# Changing an antibody Fv against an Xcc1710-like protein

The target was an Xcc1710-like domain-containing protein from Alcaligenaceae.

Target sequence: MRLHVDSNPNANTITAYGSGYLDINKVRHDYAVTFGTSGTVERWPVTSVDDINADALAQASKDQPEVLLIGTGSRQRFLTGPLIKPLLKAGIGVEVMTTQAAARTFNILVAEGRRVRIALIPEQDA

Starting Fv, numbered sequentially along each chain: VH: QVQLKQSGAELMKPGASVKISCKATGYSFSAGYIEWVKQRPGHGLEWIGEILPLIGLTNYNEKFKGKATLTADTSSNTAYMQLSSLTSEDSAVYYCARLFISLRSKKLRMLFDFWGQGTSVTVSS VL: DIQLTQSPASLSASVGETVTITCRASGNIGNYLAWYQQKQGKSPQLLVYNANSLEDGVPSRFSGSGSGTQYSLKINSLQPEDFGNYYCQHPAGLLPTFGGGTKLELK

Co-folded model of the target and the binder:
């Protein structure tokens, strides 16, 4: 089957999330993760947006995706222009949003057959 | 053509439950999010929650947790919202809508591009 | 949480006038802002997406603008069919958010 998510059994799907966790392919992660449309779900060594540095972005944006989606947790945060600039120069789009919005976006773009990567910080709630 | 068709108007008693349907045609229902929106008479639009039918993944506005339950049946391309323990504050028009996301020139488009016709729920006093 | 504040809440104008409706976000929303028109008894209909992109089939007298936290919908040369309610929306974020709405009444 060559259409969308039903035709790509190796595609990564975000299957649940909540306070402090993310389930990718029904596997629970209680830490930040980064991955592409397919391939290995990797630990992302980031606990909060303030931890995101050039090395973290290089890991998250490997393999020249069309866009890198960054999920900042339960609240919208932003990255500085200088931090994003190397990705933009490499022709990689960067979209920073809440973790729920990033997850929603990833699942849809993967179903469209797009080459995307995502880096997610789990939501933190009291 | 994309179409969302909702079930008809409901007149309900306080304390009852109601289930509203949203039947989708013209696109891949399983892989697209269905959004639910409440509109009370003379009030604005209020997001209730969403469902990804393929895997049953739901997200709720905290205000509606415990009030609304979202489900989907991929064999009939129909999304459902159940409202429980009805009160007069639940009297409203309820819409389903499709979340549309696409990527063009490395930029995202995000919007609700197709809406159902709405389902009126009236809870008698 | 992103909150959207629309103004004015209501507006009366004559056919042929130009009006502007504003939507202010509580934080930068990266141009992820849509505008909807809702006529009495009908479902909302998309006018503008990504702040300034006009949906196919929408008359060119409608235009969107803005960036960061401030956005506007402009309607040039109002027509009788333009009365109704207008809503801005930020579809990304913790949850999709709508502005409070603007009621446009024609004289």
């Amino acid at each position: 089957m060559r259409l969308h998510v039903d035709s790509n059994p190796n595609a990564n799907t975000i299957t649940a999330y909540g306070s402090g966790y993310l389930d990718i392919n029904k596997v629970r992660h209680d830490y930040a993760v980064t991955f592409g449309t397919s391939g290995t779900v990797e630990r992302w060594p980031v606990t909060s947006v303030d931890d995101i540095n050039a090395d973290a972005l290089a890991q998250a944006s490997k393999d020249q995706p069309e866009v890198l989606l960054i999920g900042t947790g339960s609240r919208q945060r932003f990255l500085t222009g200088p931090l994003i600039k190397p990705l933009l120069k490499a022709g990689i789009g960067v979209e920073v949003m809440t973790t729920q919005a990033a997850a929603r976006t990833f699942n849809i773009l993967v179903a469209e057959g797009r080459r995307v990567r995502i880096a997610l910080i789990p939501e933190q709630d009291a | 053509q994309v179409q969302l068709k909702q079930s008809g108007a409901e007149l309900m008693k306080p304390g009852a439950s109601v289930k509203i349907s949203c039947k989708a045609t013209g696109y891949s229902f399983s892989a697209g999010y269905i959004e639910w929106v409440k509109q009370r008479p003379g009030h604005g639009l209020e997001w209730i929650g969403e469902i990804l039918p393929l895997i049953g993944l739901t997200n709720y506005n905290e205000k509606f947790k415990g009030k609304a339950t979202l489900t989907a049946d991929t064999s009939s391309n129909t999304a459902y919202m159940q409202l429980s323990s009805l009160t007069s504050e639940d009297s409203a028009v309820y819409y389903c809508a499709r979340l549309f996301i696409s990527l063009r020139s490395k930029k995202l488009r995000m919007l609700f591009d197709f809406w159902g016709q709405g389902t009126s729920v009236t809870v008698s006093s | 949480d992103i909150q959207l504040t629309q103004s004015p809440a209501s507006l009366s104008a004559s056919v042929g006038e130009t009006v502007t409706i504003t939507c202010r976000a509580s934080g930068n929303i990266g141009n992820y802002l849509a505008w909807y028109q809702q006529k009495q008894g009908k479902s909302p209909q998309l006018l503008v997406y990504n702040a300034n992109s006009l949906e196919d089939g929408v008359p060119s007298r409608f235009s969107g603008s803005g960036s960061g936290t401030q956005y506007s919908l402009k309607i040039n040369s109002l027509q009788p069919e333009d009365f109704g309610n207008y809503y801005c929306q930020h579809p990304a974020g913790l949850l999709p958010t709508f502005g409070g709405g603007t009621k446009l009444e024609l004289k």

All structures and changes in binding were predicted, not measured.

## Step 1: heavy L52P

Heavy L52P, in CDR-H2, left predicted binding essentially unchanged, so the starting design remained the template. Leucine had rested against target Asn107. Proline made no lasting contact, and heavy Tyr33 lost its hydrogen bond to that asparagine. Heavy Leu57, however, gained contact with target Thr15 and Ala16, which may have compensated.

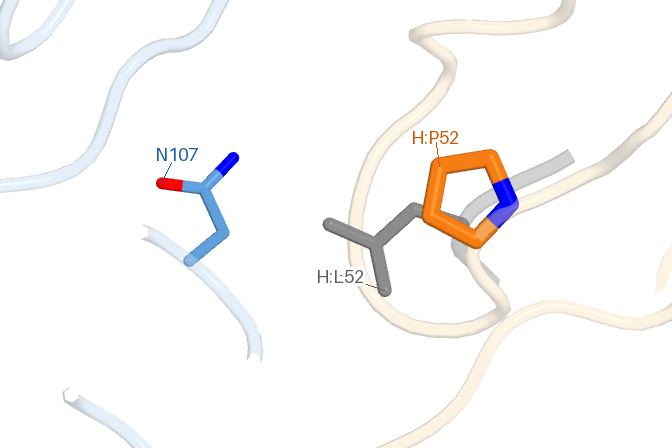
Heavy L52P beside target Asn107, with the old side chain in gray, the new one in orange and target residues in blue. The close-ups each come from a single predicted structure, whose polar contacts are dashed; only those that persist from model to model count as bonds in the text.

## Step 2: heavy L99I + I101F + R104N, light Y32F

Combining heavy L99I + I101F + R104N with light Y32F lowered predicted affinity sharply. In CDR-H3, Ile99 only grazed target Arg104, whereas leucine had lain against it and Ile108. Phe101 kept isoleucine's contacts, and heavy position 104 had no stable partner in either form. Without its hydroxyl, light residue 32 could no longer hydrogen-bond to target Glu95. The losses at heavy 99 and light 32 are plausible causes, though neither was isolated.

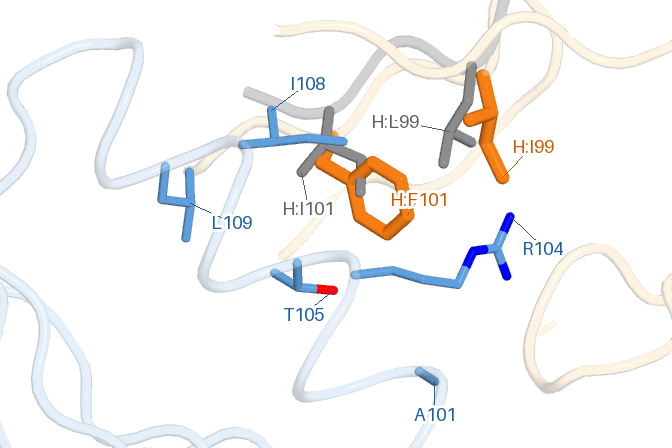
Heavy I101F + L99I near target Arg104, Thr105 and Ile108.

## Step 3: heavy Y33W

On its own, heavy Y33W underperformed the template in silico by a wide margin. Tryptophan still covered target Arg104 and Ile108 from CDR-H1, but tyrosine's hydrogen bond to Asn107 disappeared, and heavy Leu99 lost its hold on the same helix. That bond had also vanished in step 1 at no net cost, so the larger ring probably did harm by crowding its neighbors.

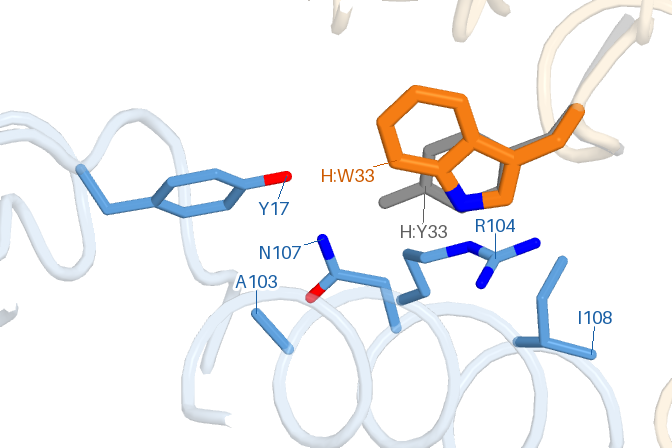
Heavy Y33W with target Arg104, Asn107 and Ile108.

## Step 4: heavy L103N

Predicted binding was reduced by heavy L103N. This CDR-H3 leucine had nestled against target Glu66, Val67 and Arg114, with its backbone hydrogen-bonded to the arginine. Asparagine also bonded to Arg114 but traded the other contacts for Leu109, while heavy Lys106 let go of target Gly91. A small polar side chain seemed a poor substitute in this partly greasy site.

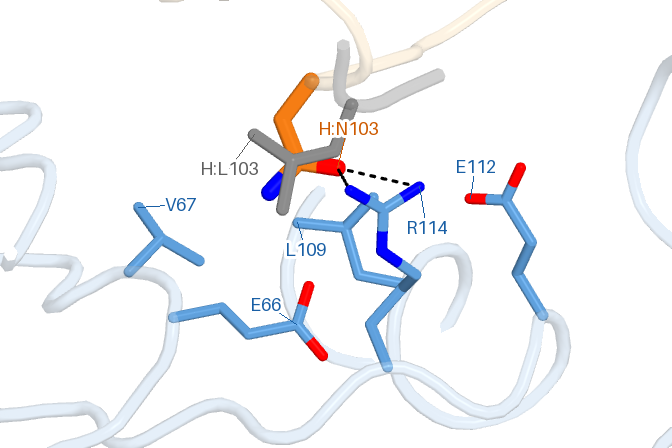
Heavy L103N among target Glu66, Val67, Leu109 and Arg114.

## Step 5: heavy L99Y + L108E

With heavy L99Y + L108E, predicted affinity was far lower. The leucines had covered target Arg104 and Ile108, and Glu95 and Thr105, respectively. The variant could not be placed reliably on the target, so its contacts are unknown. Tyrosine may have been too bulky, or glutamate may have been repelled by Glu95.

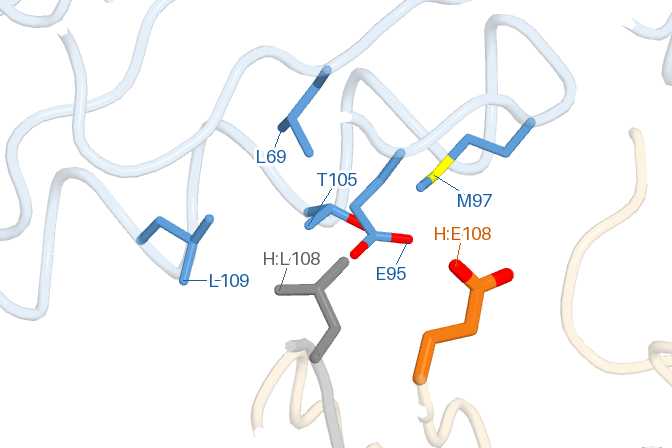
Heavy L108E with target Glu95, Met97 and Thr105.

## Step 6: heavy E50W, light L94N

Heavy E50W + light L94N outperformed the starting design in silico and became the template. In CDR-L3, leucine had simply leaned on target Ser74 and Gln100. Asparagine kept the Gln100 contact and added hydrogen bonds to Thr98 and the Ser74 backbone, a natural match for a polar patch.

Heavy Trp50 lay against target Tyr17 and Arg104 but gave up glutamate's salt bridge. Heavy Glu35 paired with that arginine instead, and heavy Asn59 lost its hydrogen bond to Tyr17. This step alone could not apportion the gain.

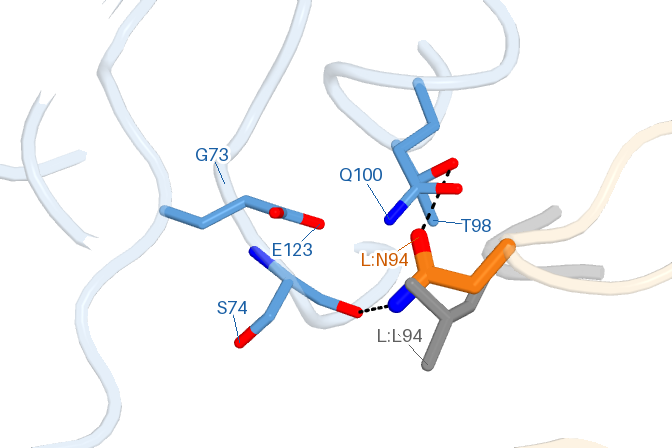
Light L94N beside target Ser74, Thr98 and Gln100.

## Step 7: heavy L99N

Predicted affinity decreased when heavy L99N was made on the new template. Leucine had pressed against target Ile108, whereas asparagine only brushed it and Arg104. With no other contacts changing, the lost hydrophobic packing was the likeliest cause.

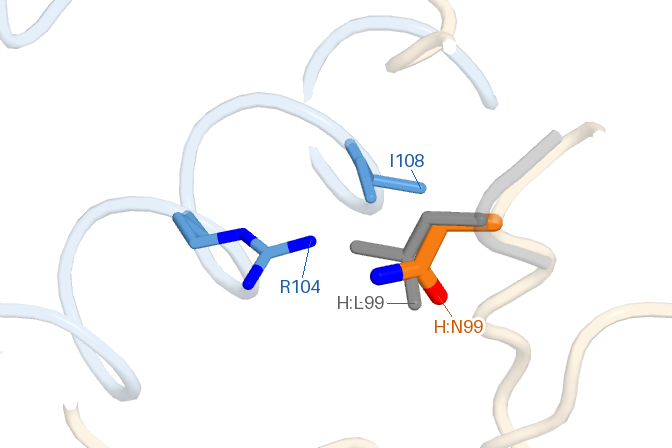
Heavy L99N near target Arg104 and Ile108.

## Step 8: heavy I55D + R98E + L103Y, light N94Q

The set of heavy I55D + R98E + L103Y and light N94Q underperformed in silico. Heavy Glu98 turned an unfavorable approach to target Arg2 into a salt bridge, but contacts thinned elsewhere. Heavy Asp55 scarcely reached target Thr15, and the longer light Gln94 lost asparagine's hydrogen bonds. Heavy Tyr103 kept Val67 and the backbone bond to Arg114, gaining Leu109 but no longer resting on Glu66 or Arg114. Together, these losses apparently outweighed the new charge pair.

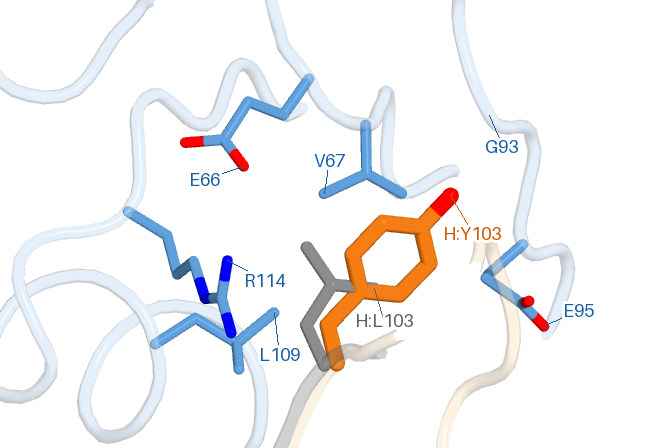
Heavy L103Y with target Glu66, Val67, Leu109 and Arg114.

## Step 9: heavy L103P

Heavy L103P gave lower predicted affinity than the template. Proline touched target Leu109 and Arg114 but missed Glu66 and Val67. The backbone hydrogen bond to Arg114 also went, perhaps because the ring constrained the loop. As with asparagine, a shorter side chain seemed unable to span the site.

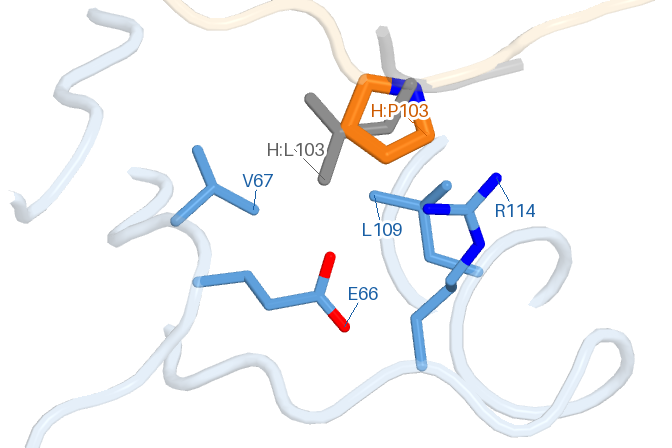
Heavy L103P among target Glu66, Val67, Leu109 and Arg114.

## Step 10: heavy Y27A + L52F + I55V, light P96L

Predicted binding improved with heavy Y27A + L52F + I55V and light P96L, and all were carried forward. Heavy Leu52 had been only skimming target Asn107, whereas the larger phenylalanine settled against it and Thr13. Heavy Val55 preserved the Thr15 contact, and heavy Ala27 shed a marginal one with Arg2.

Light residue 96 remained at the fringe of target Arg104, but the nearby light Gly93 backbone gained a hydrogen bond to that arginine, while heavy Glu35 lost its salt bridge. Fuller CDR-H2 packing or a repositioned CDR-L3 could explain the gain.

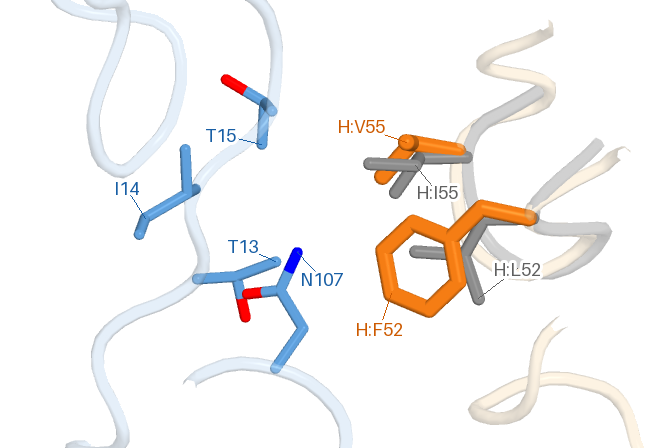
Heavy L52F + I55V beside target Thr13, Thr15 and Asn107.

## Step 11: heavy W50E

The reversion heavy W50E increased predicted affinity and gave the next template. Glutamate surrendered tryptophan's contact with target Tyr17 but restored the salt bridge to Arg104, and heavy Asn59 bonded to Tyr17 again. Pairing the arginine's charge appeared more valuable than covering it with a ring, even though heavy Phe52 lost Thr13. This suggested that light L94N had driven the gain in step 6, although the background had since changed.

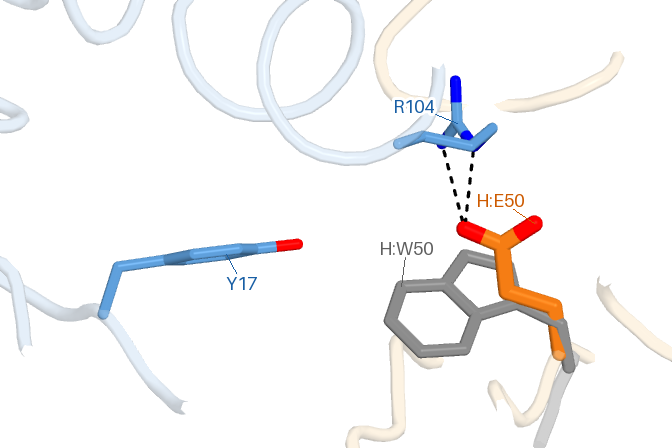
Heavy W50E with target Tyr17 and Arg104.

## Step 12: heavy chain unchanged, light N28D

Light N28D made no appreciable difference to predicted binding and was not kept. This CDR-L1 residue lay against target Phe78 as either asparagine or aspartate. Their shapes are similar, and the added charge found no partner.

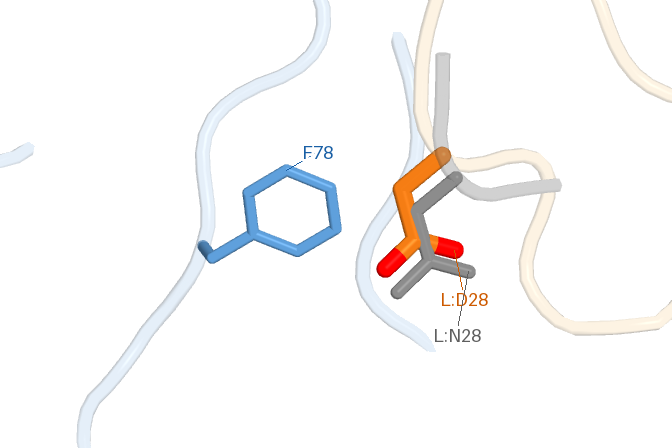
Light N28D beside target Phe78.

## Step 13: heavy L108D, light L96Q

Pairing heavy L108D with light L96Q reduced predicted binding. Leucine had covered target Glu95 and Thr105, whereas aspartate lost that packing and placed a negative charge near Glu95. The rest of CDR-H3 shifted too: Leu103 slipped off target Glu66 and Arg114, and heavy Arg104 approached the similarly positive Arg114. Light residue 96 stayed peripheral, making the aspartate the stronger suspect.

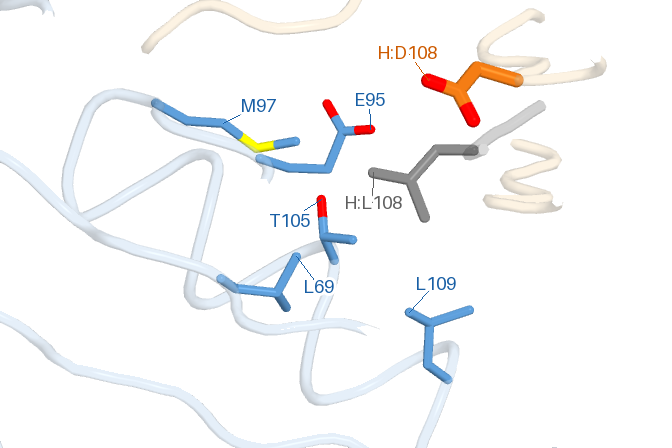
Heavy L108D near target Glu95, Thr105 and Leu109.

## Step 14: heavy Y33P + N59L, light G93R + N94L

Predicted affinity decreased steeply with heavy Y33P + N59L and light G93R + N94L. Heavy Pro33 retained only Ile108 of tyrosine's target partners, and heavy Leu59 could not hydrogen-bond to Tyr17. Light Leu94 lost the bonds to Ser74 and Thr98. Light Arg93 reached target Gln76, and the backbone at 94 bonded to Arg104, but these additions apparently could not offset the dismantled polar contacts.

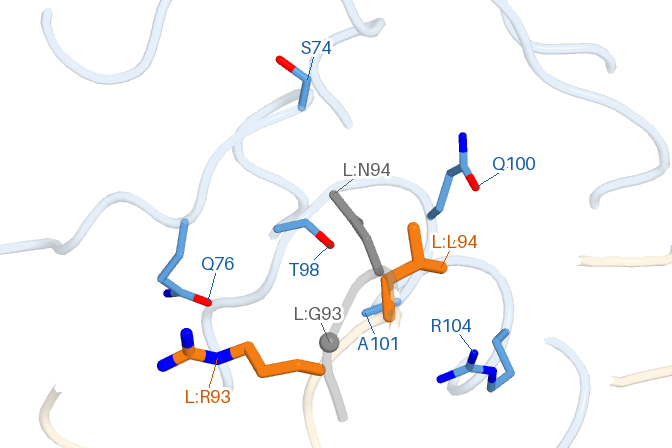
Light N94L + G93R with target Ser74, Gln76, Thr98 and Arg104.

## Step 15: heavy F52K + L57F, light N94T + L96W

The variant carrying heavy F52K + L57F and light N94T + L96W greatly underperformed in silico. Heavy Lys52 still met target Asn107, heavy Phe57 added Ala16, and light Trp96 made firmer contact with Arg104. Light Thr94 kept the Ser74 bond and gained a backbone bond to Arg104 but lost Thr98, while heavy Asn59 switched from Tyr17 to Gln100. These contacts do not readily explain so large a drop.

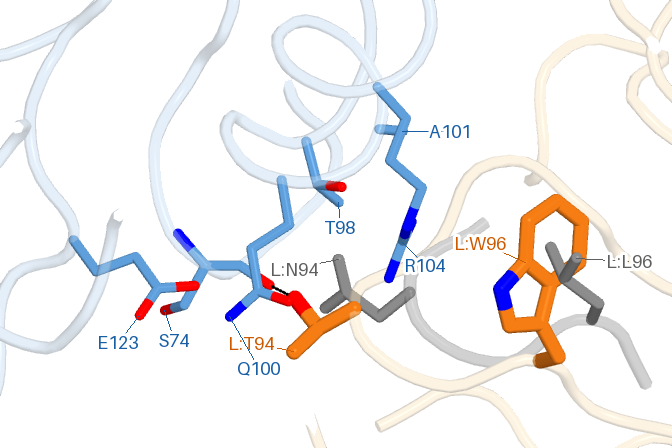
Light N94T + L96W with target Ser74, Thr98, Gln100 and Arg104.

## Step 16: heavy A31I + K106R

Heavy A31I + K106R left predicted affinity about level, and the template stood. Residue 31 only brushed target Ile108 and Ala111 at either size. Arginine at 106 exchanged lysine's hydrogen bond to the target Gly91 backbone for broader contact with Gly91 and Gly93, possibly an even trade.

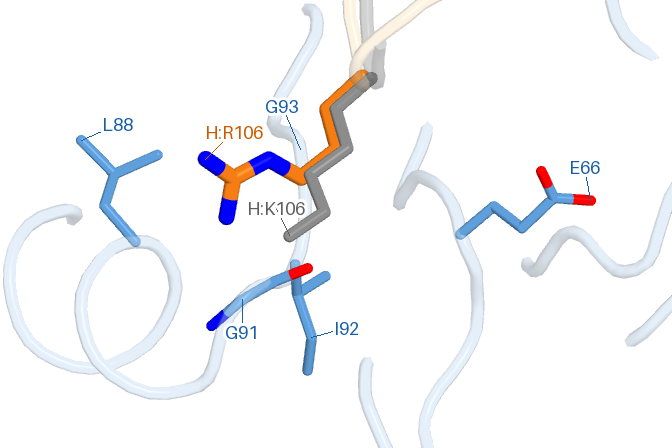
Heavy K106R beside target Gly91 and Gly93.

## Step 17: heavy L103F

After heavy L103F, predicted binding was practically unchanged, so leucine stayed. Phenylalanine preserved the contacts with target Glu66 and Val67 and the backbone bond to Arg114, while its side chain leaned on Leu109 in place of Arg114. The asparagine, proline and tyrosine variants had all lost Glu66, suggesting that reaching across the whole site mattered.

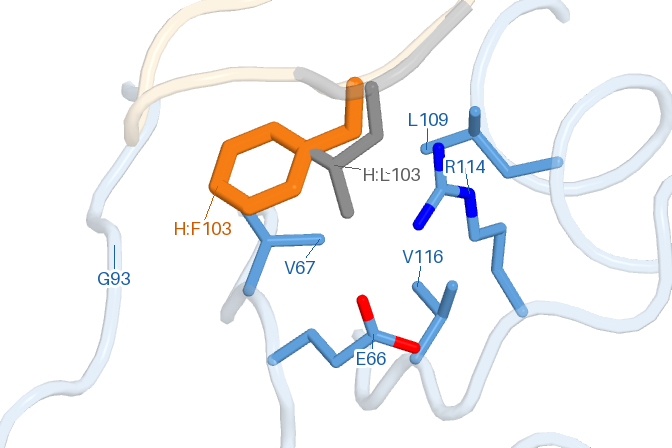
Heavy L103F among target Glu66, Val67, Leu109 and Arg114.

## The resulting design

The best design was the template from step 11, carrying heavy Y27A + L52F + I55V and light L94N + P96L. Its predicted affinity was far higher than the starting design's, and its interface was modelled with confidence.

Final sequence: VH: QVQLKQSGAELMKPGASVKISCKATGASFSAGYIEWVKQRPGHGLEWIGEIFPLVGLTNYNEKFKGKATLTADTSSNTAYMQLSSLTSEDSAVYYCARLFISLRSKKLRMLFDFWGQGTSVTVSS VL: DIQLTQSPASLSASVGETVTITCRASGNIGNYLAWYQQKQGKSPQLLVYNANSLEDGVPSRFSGSGSGTQYSLKINSLQPEDFGNYYCQHPAGNLLTFGGGTKLELK

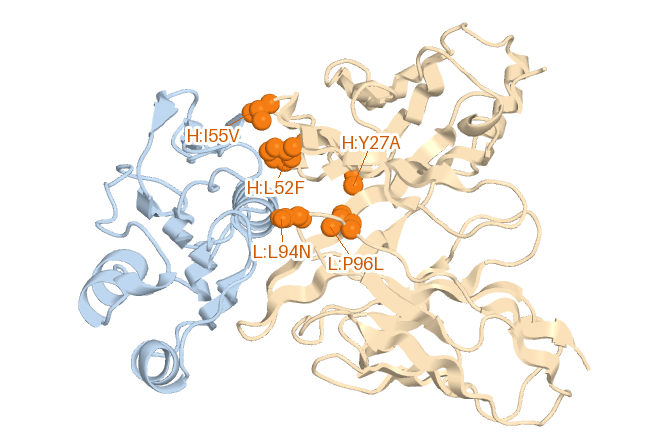
The final complex, with the target in pale blue, the binder in pale orange and side chains that differ from the start as orange spheres.

## What this target wants

The predictions favored a close fit around the target helix bearing Arg104, Asn107 and Ile108. That meant glutamate at heavy 50 for the salt bridge, tyrosine at heavy 33 for packing and a hydrogen bond, and leucine at heavy 99 against Ile108, with heavy Ile101 alongside. Tryptophan at 33 or 50 and asparagine at 99 each fared worse as the sole difference.

Further along CDR-H3, they favored leucine or phenylalanine at 103, reaching target Glu66 and Val67 with the backbone bonded to Arg114, over asparagine or proline. Leucine at heavy 108 suited the surface by target Glu95. Acids there look worth avoiding, though they were only tried alongside other changes.

At the polar edges, the best models had light Asn94 bonding to target Ser74 and Thr98, light Tyr32 to Glu95, and heavy Asn59 to Tyr17. Heavy Phe52 and Val55 and light Leu96 were favored only as part of a group. Light 28 and heavy 31 and 106 tolerated the changes tried, with no predicted gain.